# Editing a minibinder against ATP synthase subunit delta

Target, ATP synthase subunit delta from Psychromonas ingrahamii: MSELTTVARPYARAAFEFAVDSNKIEAWSEMLFFTAEVVNNPTMVKILTSDKTAQELAELFLNVCEDQLDENGQNFIKIMAENGRLRFLPRVAQLFAALEDEHKKQVDVNVVSAYGLSKKQLDELSKSLEKRLARKVNLHCSIDKTLIAGMVVTVGDLVIDSSAKGQLGRLSNTLQS

Starting minibinder, 63 residues: SKEAKYMELKIVAAQLPQNLIEYVLIKMAGDPDAEEILKELEKMIKEKKKEMEQLQKELREMN

This is the structural model for those sequences.
């Protein structure tokens, strides 16, 4: 078990990072789920423990899976097969699912600021928002000088506007009512 | 329920690899008399792939 996790973890992290970067987390989750089911099949277990070479196993395994894998999934499986690591795919899928679950616990927060924020200011904002939202946050920052000062923080439909532009607008509306 | 749909997915996903492995092994053996068996396996594979894809779609929509 410890060896399975130690070997599988780098593959799971590499696949997950690629999936995040390409915005294909769900597709990768489904591909890895299927390859794990193939590895767990009793007939495939016998094939994987036979005298076949790594290249022969790669070719057979890819032929079994190819309609379920996109080009990047096929390349990933080929790398694992060439390294003799196909038997770790069930643990890779398991660790990928755990990474996916942790990723979903993050809340994407858009921060539009009048001026650039320092790393310290970003850290403080992240901690404040995490406490308020009871979730880890992933800050996406941009600059909009039309705000005059301060920032607008958006989380889904929730908007927290502490900008000078926003304060002047709210004061104007209050004076008109 | 989401758990019930996942159980259905696991069942289909356990069955489909067996058909695919059989298909690949028979096709790689190159037996000219295997055409009918390969066609039957292709039909079973297509049906199970559609079922698995539908279950995955339904699970995605429950999130």
């Amino acid at each position: 078990m410890s060896e399975l996790t130690t070997v599988a973890r780098p593959y799971a992290r590499a696949a997950f990072e690629f999936a995040v970067d390409s915005n294909k987390i769900e597709a990768w989750s489904e591909m890895l789920f299927f390859t794990a089911e193939v590895v767990n099949n009793p007939t495939m277990v016998k094939i994987l423990t036979s005298d076949k070479t790594a290249q022969e196993l790669a070719e057979l395994f890819l032929n079994v899976c190819e309609d379920q894998l996109d080009e990047n999934g096929q390349n990933f499986i080929k790398i694992m097969a060439e390294n003799g690591r196909l038997r770790f795919l069930p643990r890779v899928a398991q660790l990928f699912a755990a990474l996916e679950d942790e990723h979903k616990k993050q809340v994407d927060v858009n921060v539009v600021s009048a001026y650039g924020l320092s790393k310290k200011q970003l850290d403080e904002l992240s901690k404040s928002l995490e406490k308020r939202l009871a979730r880890k946050v992933n800050l996406h920052c941009s600059i909009d000088k039309t705000l005059i000062a301060g920032m607008v923080v958006t989380v889904g439909d929730l908007v927290i506007d502490s900008s000078a532009k926003g304060q002047l607008g709210r004061l104007s509306n209050t004076l008109q009512s | 329920s989401k758990e019930a749909k996942y159980m259905e997915l696991k069942i289909v996903a356990a069955q489909l690899p067996q058909n695919l492995i059989e298909y690949v092994l028979i096709k790689m053996a190159g037996d000219p008399d295997a055409e009918e068996i390969l066609k039957e396996l292709e039909k079973m594979i297509k049906e199970k792939k559609k079922e698995m894809e539908q279950l995955q779609k339904e699970l995605r929509e429950m999130n």

The site was a mostly helical target surface, with hydrophobic Phe33, Phe34, Val38, Met44, Ile47 and Val64 bordered by acidic Glu26, Glu30, Glu37 and Asp67. The binder met it with two helices. All structures and binding effects below came from prediction, not laboratory measurement. Each variant was built on and compared with the best design so far, called the reference.

## Variant 1

The edit put phenylalanine in place of Gln56, which lay on the binder's second helix against target Glu30. Its predicted effect on binding was favorable. The ring kept that contact and also reached target Phe33, probably adding aromatic packing that glutamine could not supply. This variant became the reference.

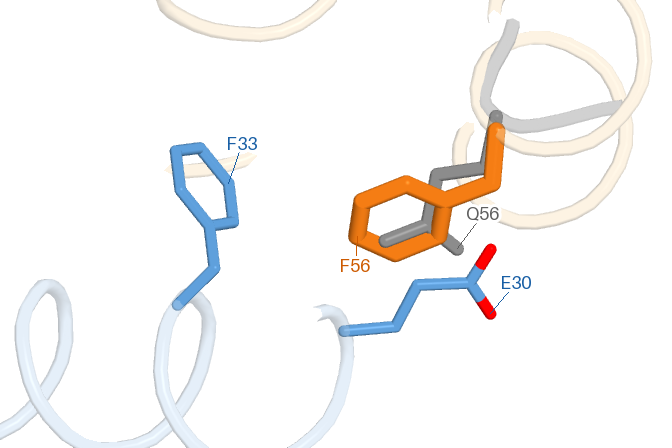
Phenylalanine in place of Gln56 beside target Glu30 and Phe33, with the old side chain gray, the new one orange and target residues blue. Each close-up shows one of several predicted models, with close polar atoms joined by dashes; only those that persist from model to model count as bonds in the text.

## Variant 2

Arginine went in place of Glu40, which had no steady target contact, and histidine in place of Phe56, which touched target Glu30 and Phe33. With both made, the binder was predicted to bind worse. Arg40 found no partner, while His56 hydrogen-bonded to Glu30 but left Phe33. Other contacts shifted, and binder Lys10 lost its salt bridge to target Glu37. Lost hydrophobic packing was a plausible cause, though neither edit was isolated or kept.

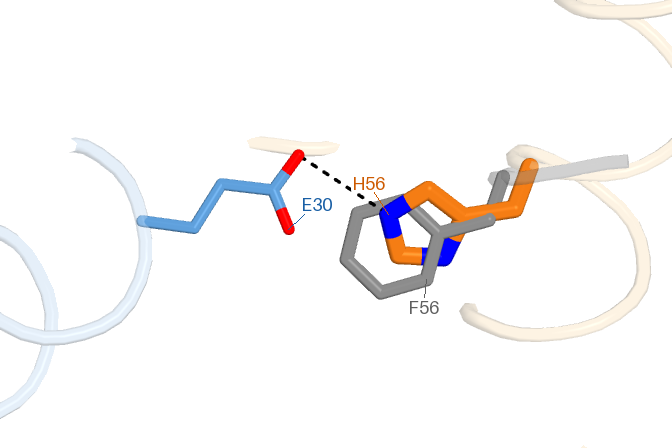
Histidine in place of Phe56 near target Glu30, with the old binder laid onto the new pose.

## Variant 3

Valine was tried in place of Ala13, a first-helix residue resting on target Phe33 and Glu37. The result was a predicted affinity loss. Valine touched the same residues, but binder Pro17 slipped off target Phe34 and binder Arg60 lost its salt bridge to target Glu26. The branched side chain may have crowded a close fit, and alanine stayed.

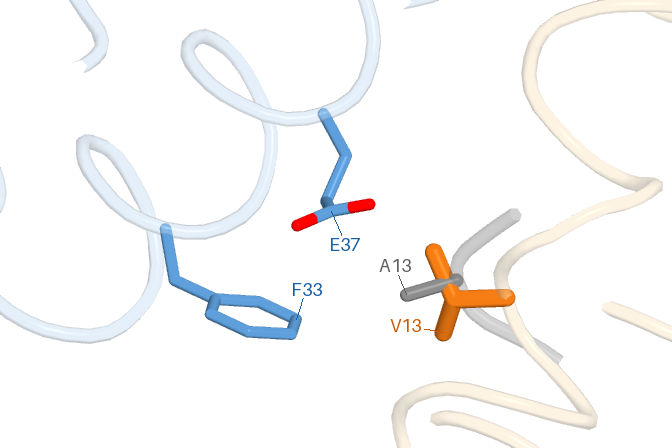
Valine in place of Ala13 beside target Phe33 and Glu37.

## Variant 4

Methionine went in place of Tyr6, which only grazed target Phe33. The mutation left predicted affinity about unchanged. Met6 made no steady contact, and binder Lys10 stopped packing against Phe33. Both contacts seemed dispensable in this setting, and the reference stood.

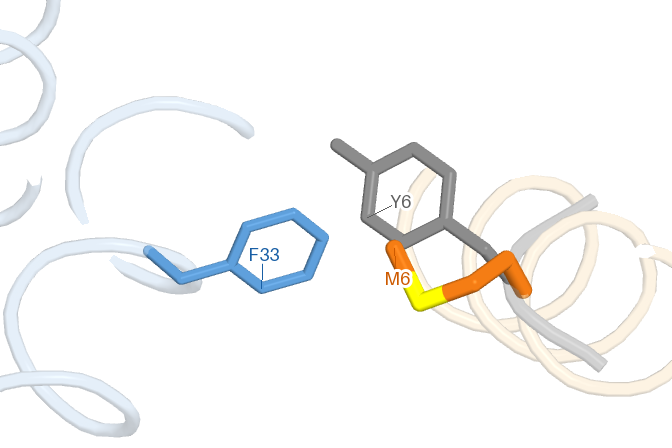
Methionine in place of Tyr6 near target Phe33.

## Variant 5

This variant had alanine in place of Ile21 and methionine in place of Leu25. On the first helix, Ile21 nestled among target Asn41, Thr43, Met44 and Val64, while Leu25 met target Ile47. With these edits, the binder was expected to bind far less tightly, and no reliable bound arrangement emerged. Alanine may have left a hydrophobic hollow unfilled, but the methionine could also have contributed. Both were dropped.

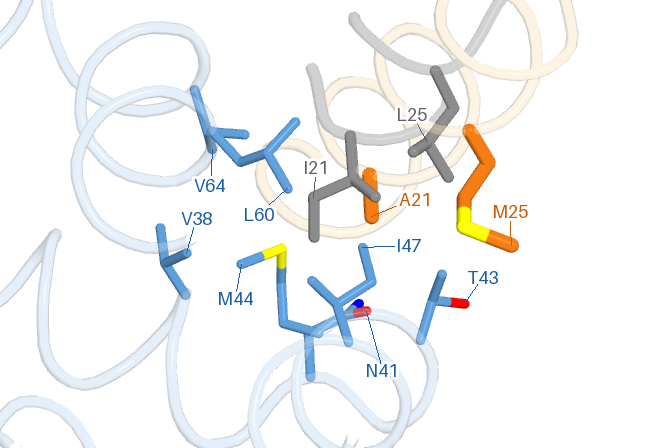
Alanine in place of Ile21 and methionine in place of Leu25, with target Val38, Met44, Ile47, Val64 and their neighbors.

## Variant 6

The edit was phenylalanine in place of Leu20, which leaned on target Phe34 from the first helix. The binder ended up binding far worse in the prediction and could not be placed with confidence. Both side chains are hydrophobic, so the likely problem was shape, with a rigid ring too bulky for the space. Leucine was retained.

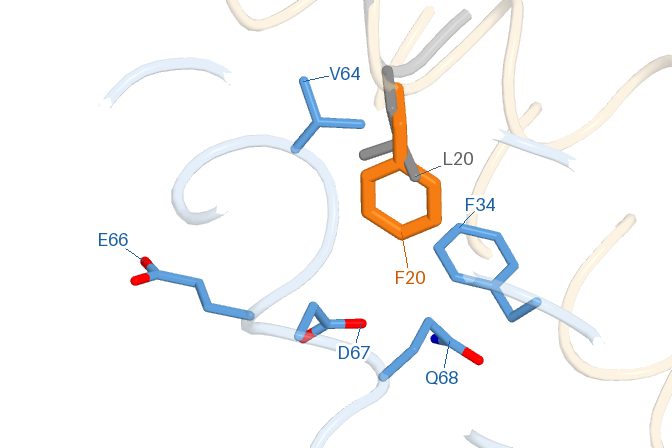
Phenylalanine in place of Leu20, with target Phe34, Val64, Asp67 and Gln68.

## Variant 7

Glycine went in place of Val24, which sat against target Asn63 and Val64. The computed effect on binding was unfavorable. Gly24 held neither contact, and binder Arg60 lost its salt bridge to target Glu26, although binder Lys49 and Met52 gained packing on target Asp67 and Gln68, respectively. Glycine probably left a gap and may have loosened the first helix. Valine stayed.

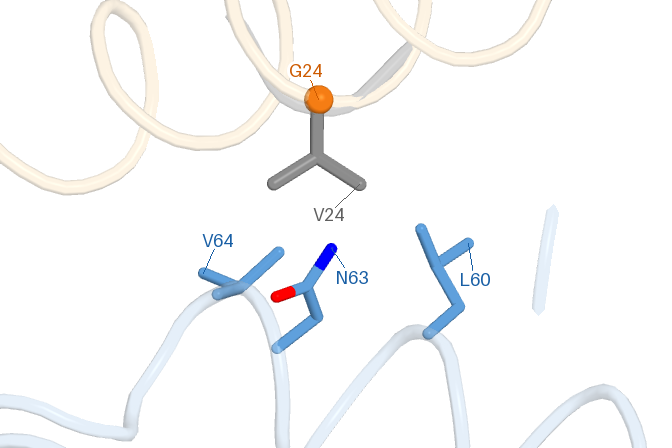
Glycine in place of Val24 near target Leu60, Asn63 and Val64.

## Variant 8

Alanine was tried in place of Leu16, another first-helix contact with target Phe34. Once the edit was made, the binder was predicted to bind worse. Ala16 scarcely reached the ring, binder Pro17 left it, and the salt bridge from binder Arg60 to target Glu26 disappeared. A new hydrogen bond from binder Gln18 to target Thr43 apparently could not offset the thinner packing, so the edit was discarded.

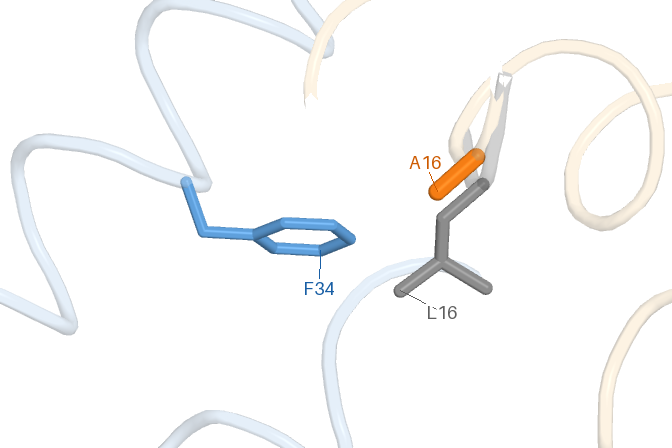
Alanine in place of Leu16 beside target Phe34.

## Variant 9

Leucine went in place of Ile21, the residue among target Asn41, Thr43, Met44 and Val64, and tyrosine in place of Phe56, the ring against target Glu30 and Phe33. The pair gave a large predicted affinity loss, with no trustworthy complex to inspect. Either leucine's different branching or tyrosine's added hydroxyl could have spoiled the fit. Neither was carried forward.

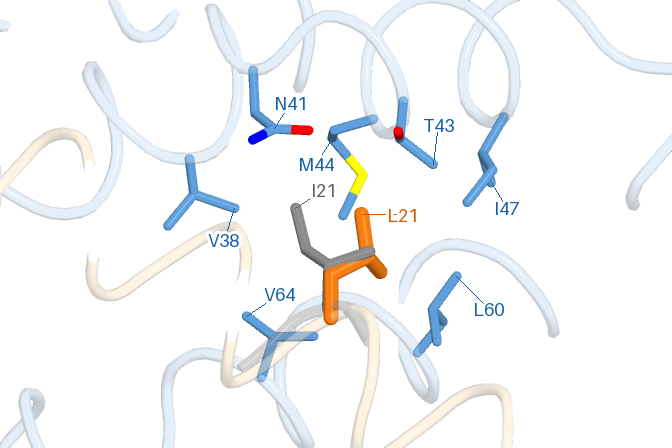
Leucine in place of Ile21, with target Val38, Asn41, Thr43, Met44 and Val64 among the surrounding residues.

## Variant 10

The edit put glutamine in place of Lys49, which formed a salt bridge from the second helix to target Asp67. The mutation boosted predicted affinity. Gln49 hydrogen-bonded to the same aspartate, and binder Met52 gained packing against target Gln68. The shorter, neutral side chain may have let the helix settle closer while still offering a polar partner. This became the reference.

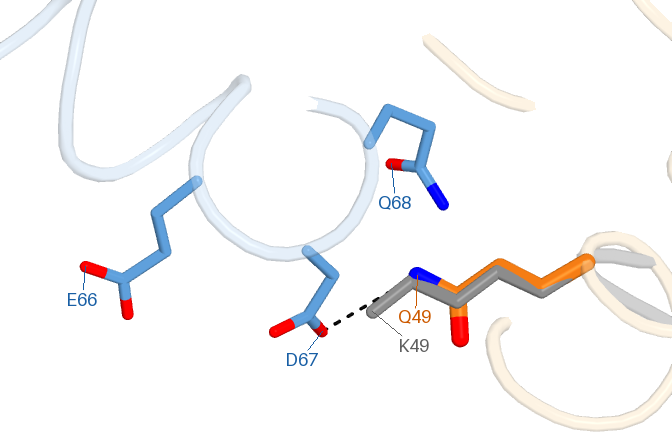
Glutamine in place of Lys49 beside target Glu66, Asp67 and Gln68.

## Variant 11

Histidine was tried in place of Tyr6, still in only glancing contact with target Phe33. With this edit, the binder was expected to bind about as tightly. Like methionine earlier, histidine made no steady contact, suggesting that the tyrosine contributed little at this stage. The reference was unchanged.

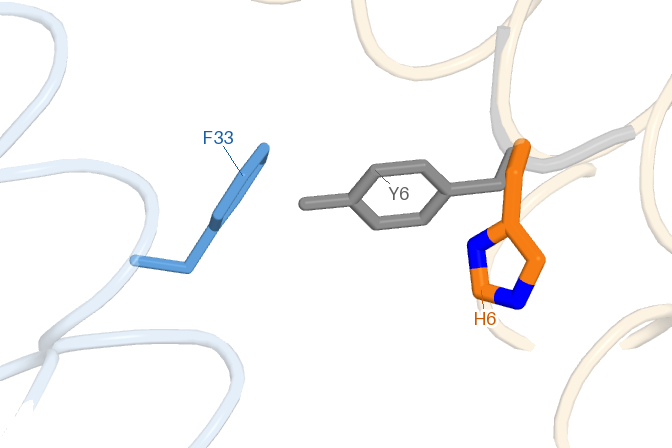
Histidine in place of Tyr6 near target Phe33.

## Variant 12

This variant had serine in place of Pro17, which touched target Phe34, Glu37 and Val38, and proline in place of Lys43, a second-helix residue with no steady target contact. The binder ended up binding better in the prediction. Ser17 kept Phe34 and Val38, binder Lys10 gained packing on Glu37, and Pro43 stayed clear of the target. Removing a proline may have relaxed the first helix, but the two effects could not be separated. Both edits entered the reference.

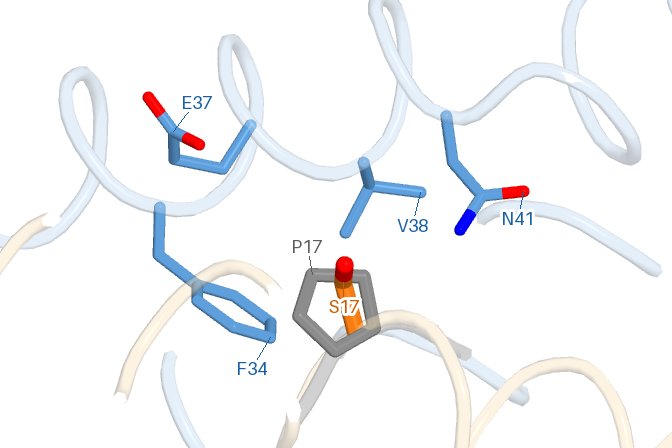
Serine in place of Pro17, with target Phe34, Glu37, Val38 and Asn41.

## Variant 13

Glutamine went in place of Asn63, the binder's last residue, which brushed target Lys104. The predicted effect on binding was neutral. Gln63 formed a hydrogen bond to that lysine, but such a bond at a flexible chain end probably offered little advantage over bonding to water. The edit was not kept.

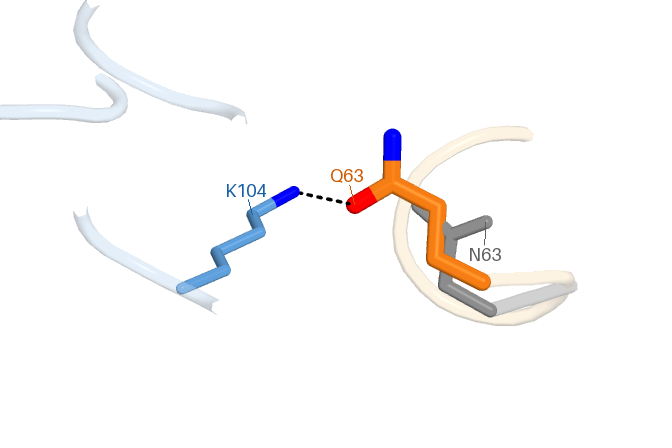
Glutamine in place of binder Asn63 beside target Lys104.

## Variant 14

Glycine went in place of Tyr6, which by now packed against target Phe33, and leucine in place of Lys10, which touched Phe33 and formed a salt bridge with target Glu37. With both made, the binder was predicted to bind far worse. Gly6 had no steady contact, and Leu10 met target Met1 instead. Binder Gln49 and Met52 also let go of target Asp67 and Gln68. The earlier tolerance at position 6 pointed toward the lost lysine, but glycine could have destabilized the helix too. Both edits were dropped.

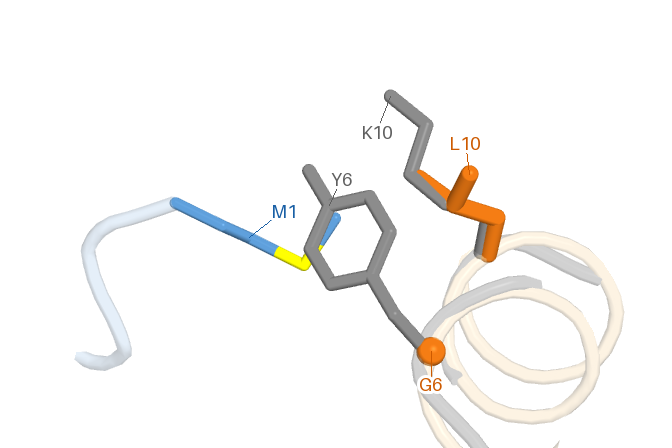
Leucine in place of Lys10 and glycine in place of Tyr6, with target Met1 and the old binder laid onto the new pose.

## Variant 15

The edit was alanine in place of Ser17, which rested on target Phe34 and Val38. It yielded a predicted affinity gain. The contacts were unchanged, but alanine favors helices more than serine or proline does, and its methyl group probably suited these nonpolar neighbors better than a hydroxyl. This variant became the reference.

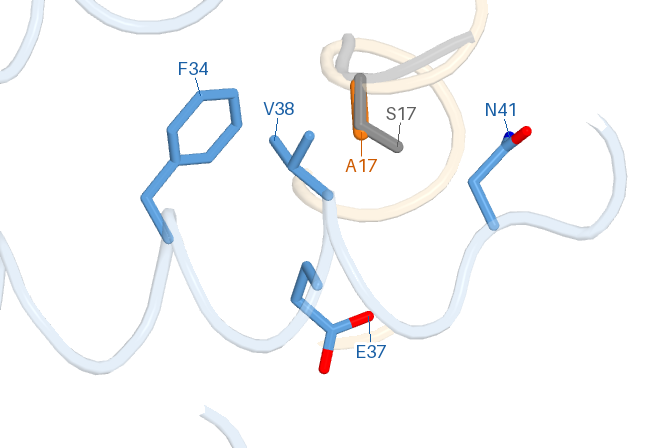
Alanine in place of Ser17, with target Phe34, Glu37, Val38 and Asn41.

## Variant 16

Threonine was tried in place of Glu47, a second-helix residue without a steady target partner. The mutation spared predicted affinity, leaving it about level. Thr47 found no partner either, so the charge here seemed unimportant to the interface. The reference stood.

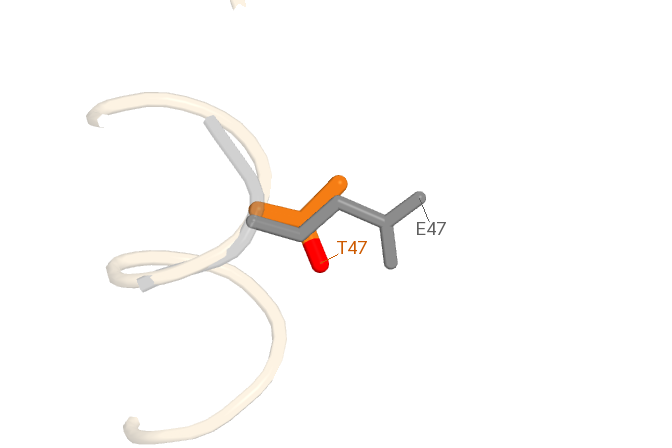
Threonine in place of Glu47, with no target residue close enough to draw.

## Variant 17

Methionine went in place of Glu3, which lay early in the first helix and made no lasting target contact. With this edit, the binder was expected to bind about as tightly. Met3 also stayed off the target, presumably leaving its hydrophobic side chain nothing to cover. Glutamate was retained.

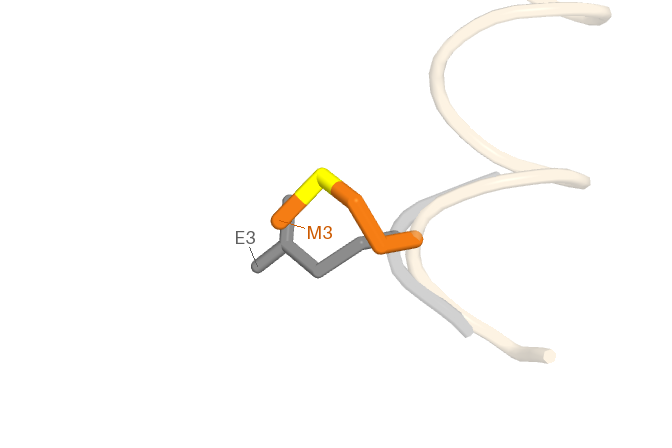
Methionine in place of Glu3, with no target residue nearby.

## Variant 18

This variant had threonine in place of Ile11, on the first helix, and glutamate in place of Asp31, in the binder's loop. Neither original residue steadily touched the target. The binder ended up binding better in the prediction. The new residues made no steady contact either, so the interface did not explain the gain, and neither edit could be credited alone. Both were kept.

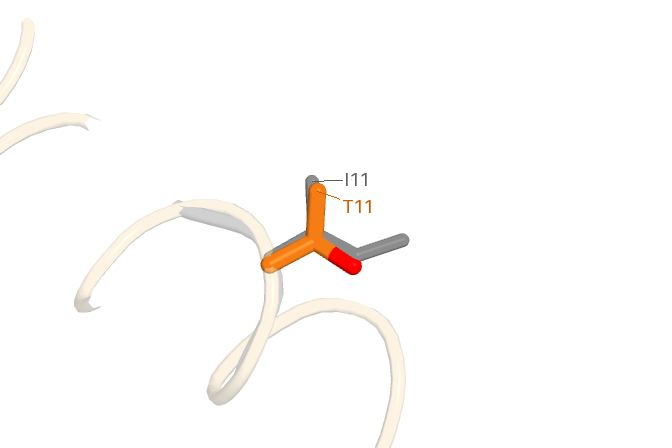
Threonine in place of Ile11, with no target residue close enough to show.

## The final design

Variant 18 was the best overall, with a confidently modelled interface and far better predicted binding than the start. It carried Thr11, Ala17, Glu31, Pro43, Gln49 and Phe56.

Final sequence: SKEAKYMELKTVAAQLAQNLIEYVLIKMAGEPDAEEILKELEPMIKEKQKEMEQLFKELREMN

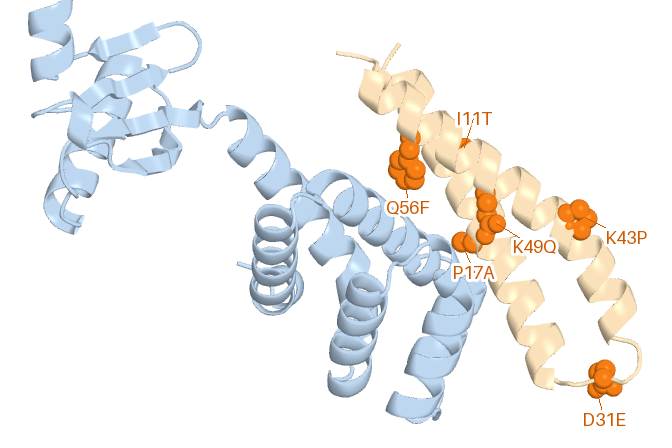
The whole final complex, with the target pale blue, the binder pale orange and side chains that differ from the start as orange spheres.

## What the predictions favored

The predictions favored a closely fitted hydrophobic face on the binder's first helix. Leu16 and Leu20 covered target Phe34, Val24 met target Val64, and small alanines at 13 and 17 suited the close approach to target Phe33, Phe34 and Val38. Ile21 sat among target Val38, Met44 and Val64, with Leu25 on target Ile47, though these two binder residues were only ever changed in paired edits.

On the second helix, the predictions favored phenylalanine at 56 against target Phe33, and glutamine over lysine at 49 facing target Asp67. The final design also kept salt bridges from binder Lys10 to target Glu37 and from binder Arg60 to target Glu26 and Glu30, although neither residue was tested alone.

The predictions argued against added bulk at binder positions 13 and 20, trimming 16 or 24, and the paired edits that removed Ile21, Lys10 or Phe56. Single edits at 3, 6, 47 and 63 made little computed difference. Overall, they favored matching side-chain size and shape to the hydrophobic patch while keeping polar partners for its acidic rim.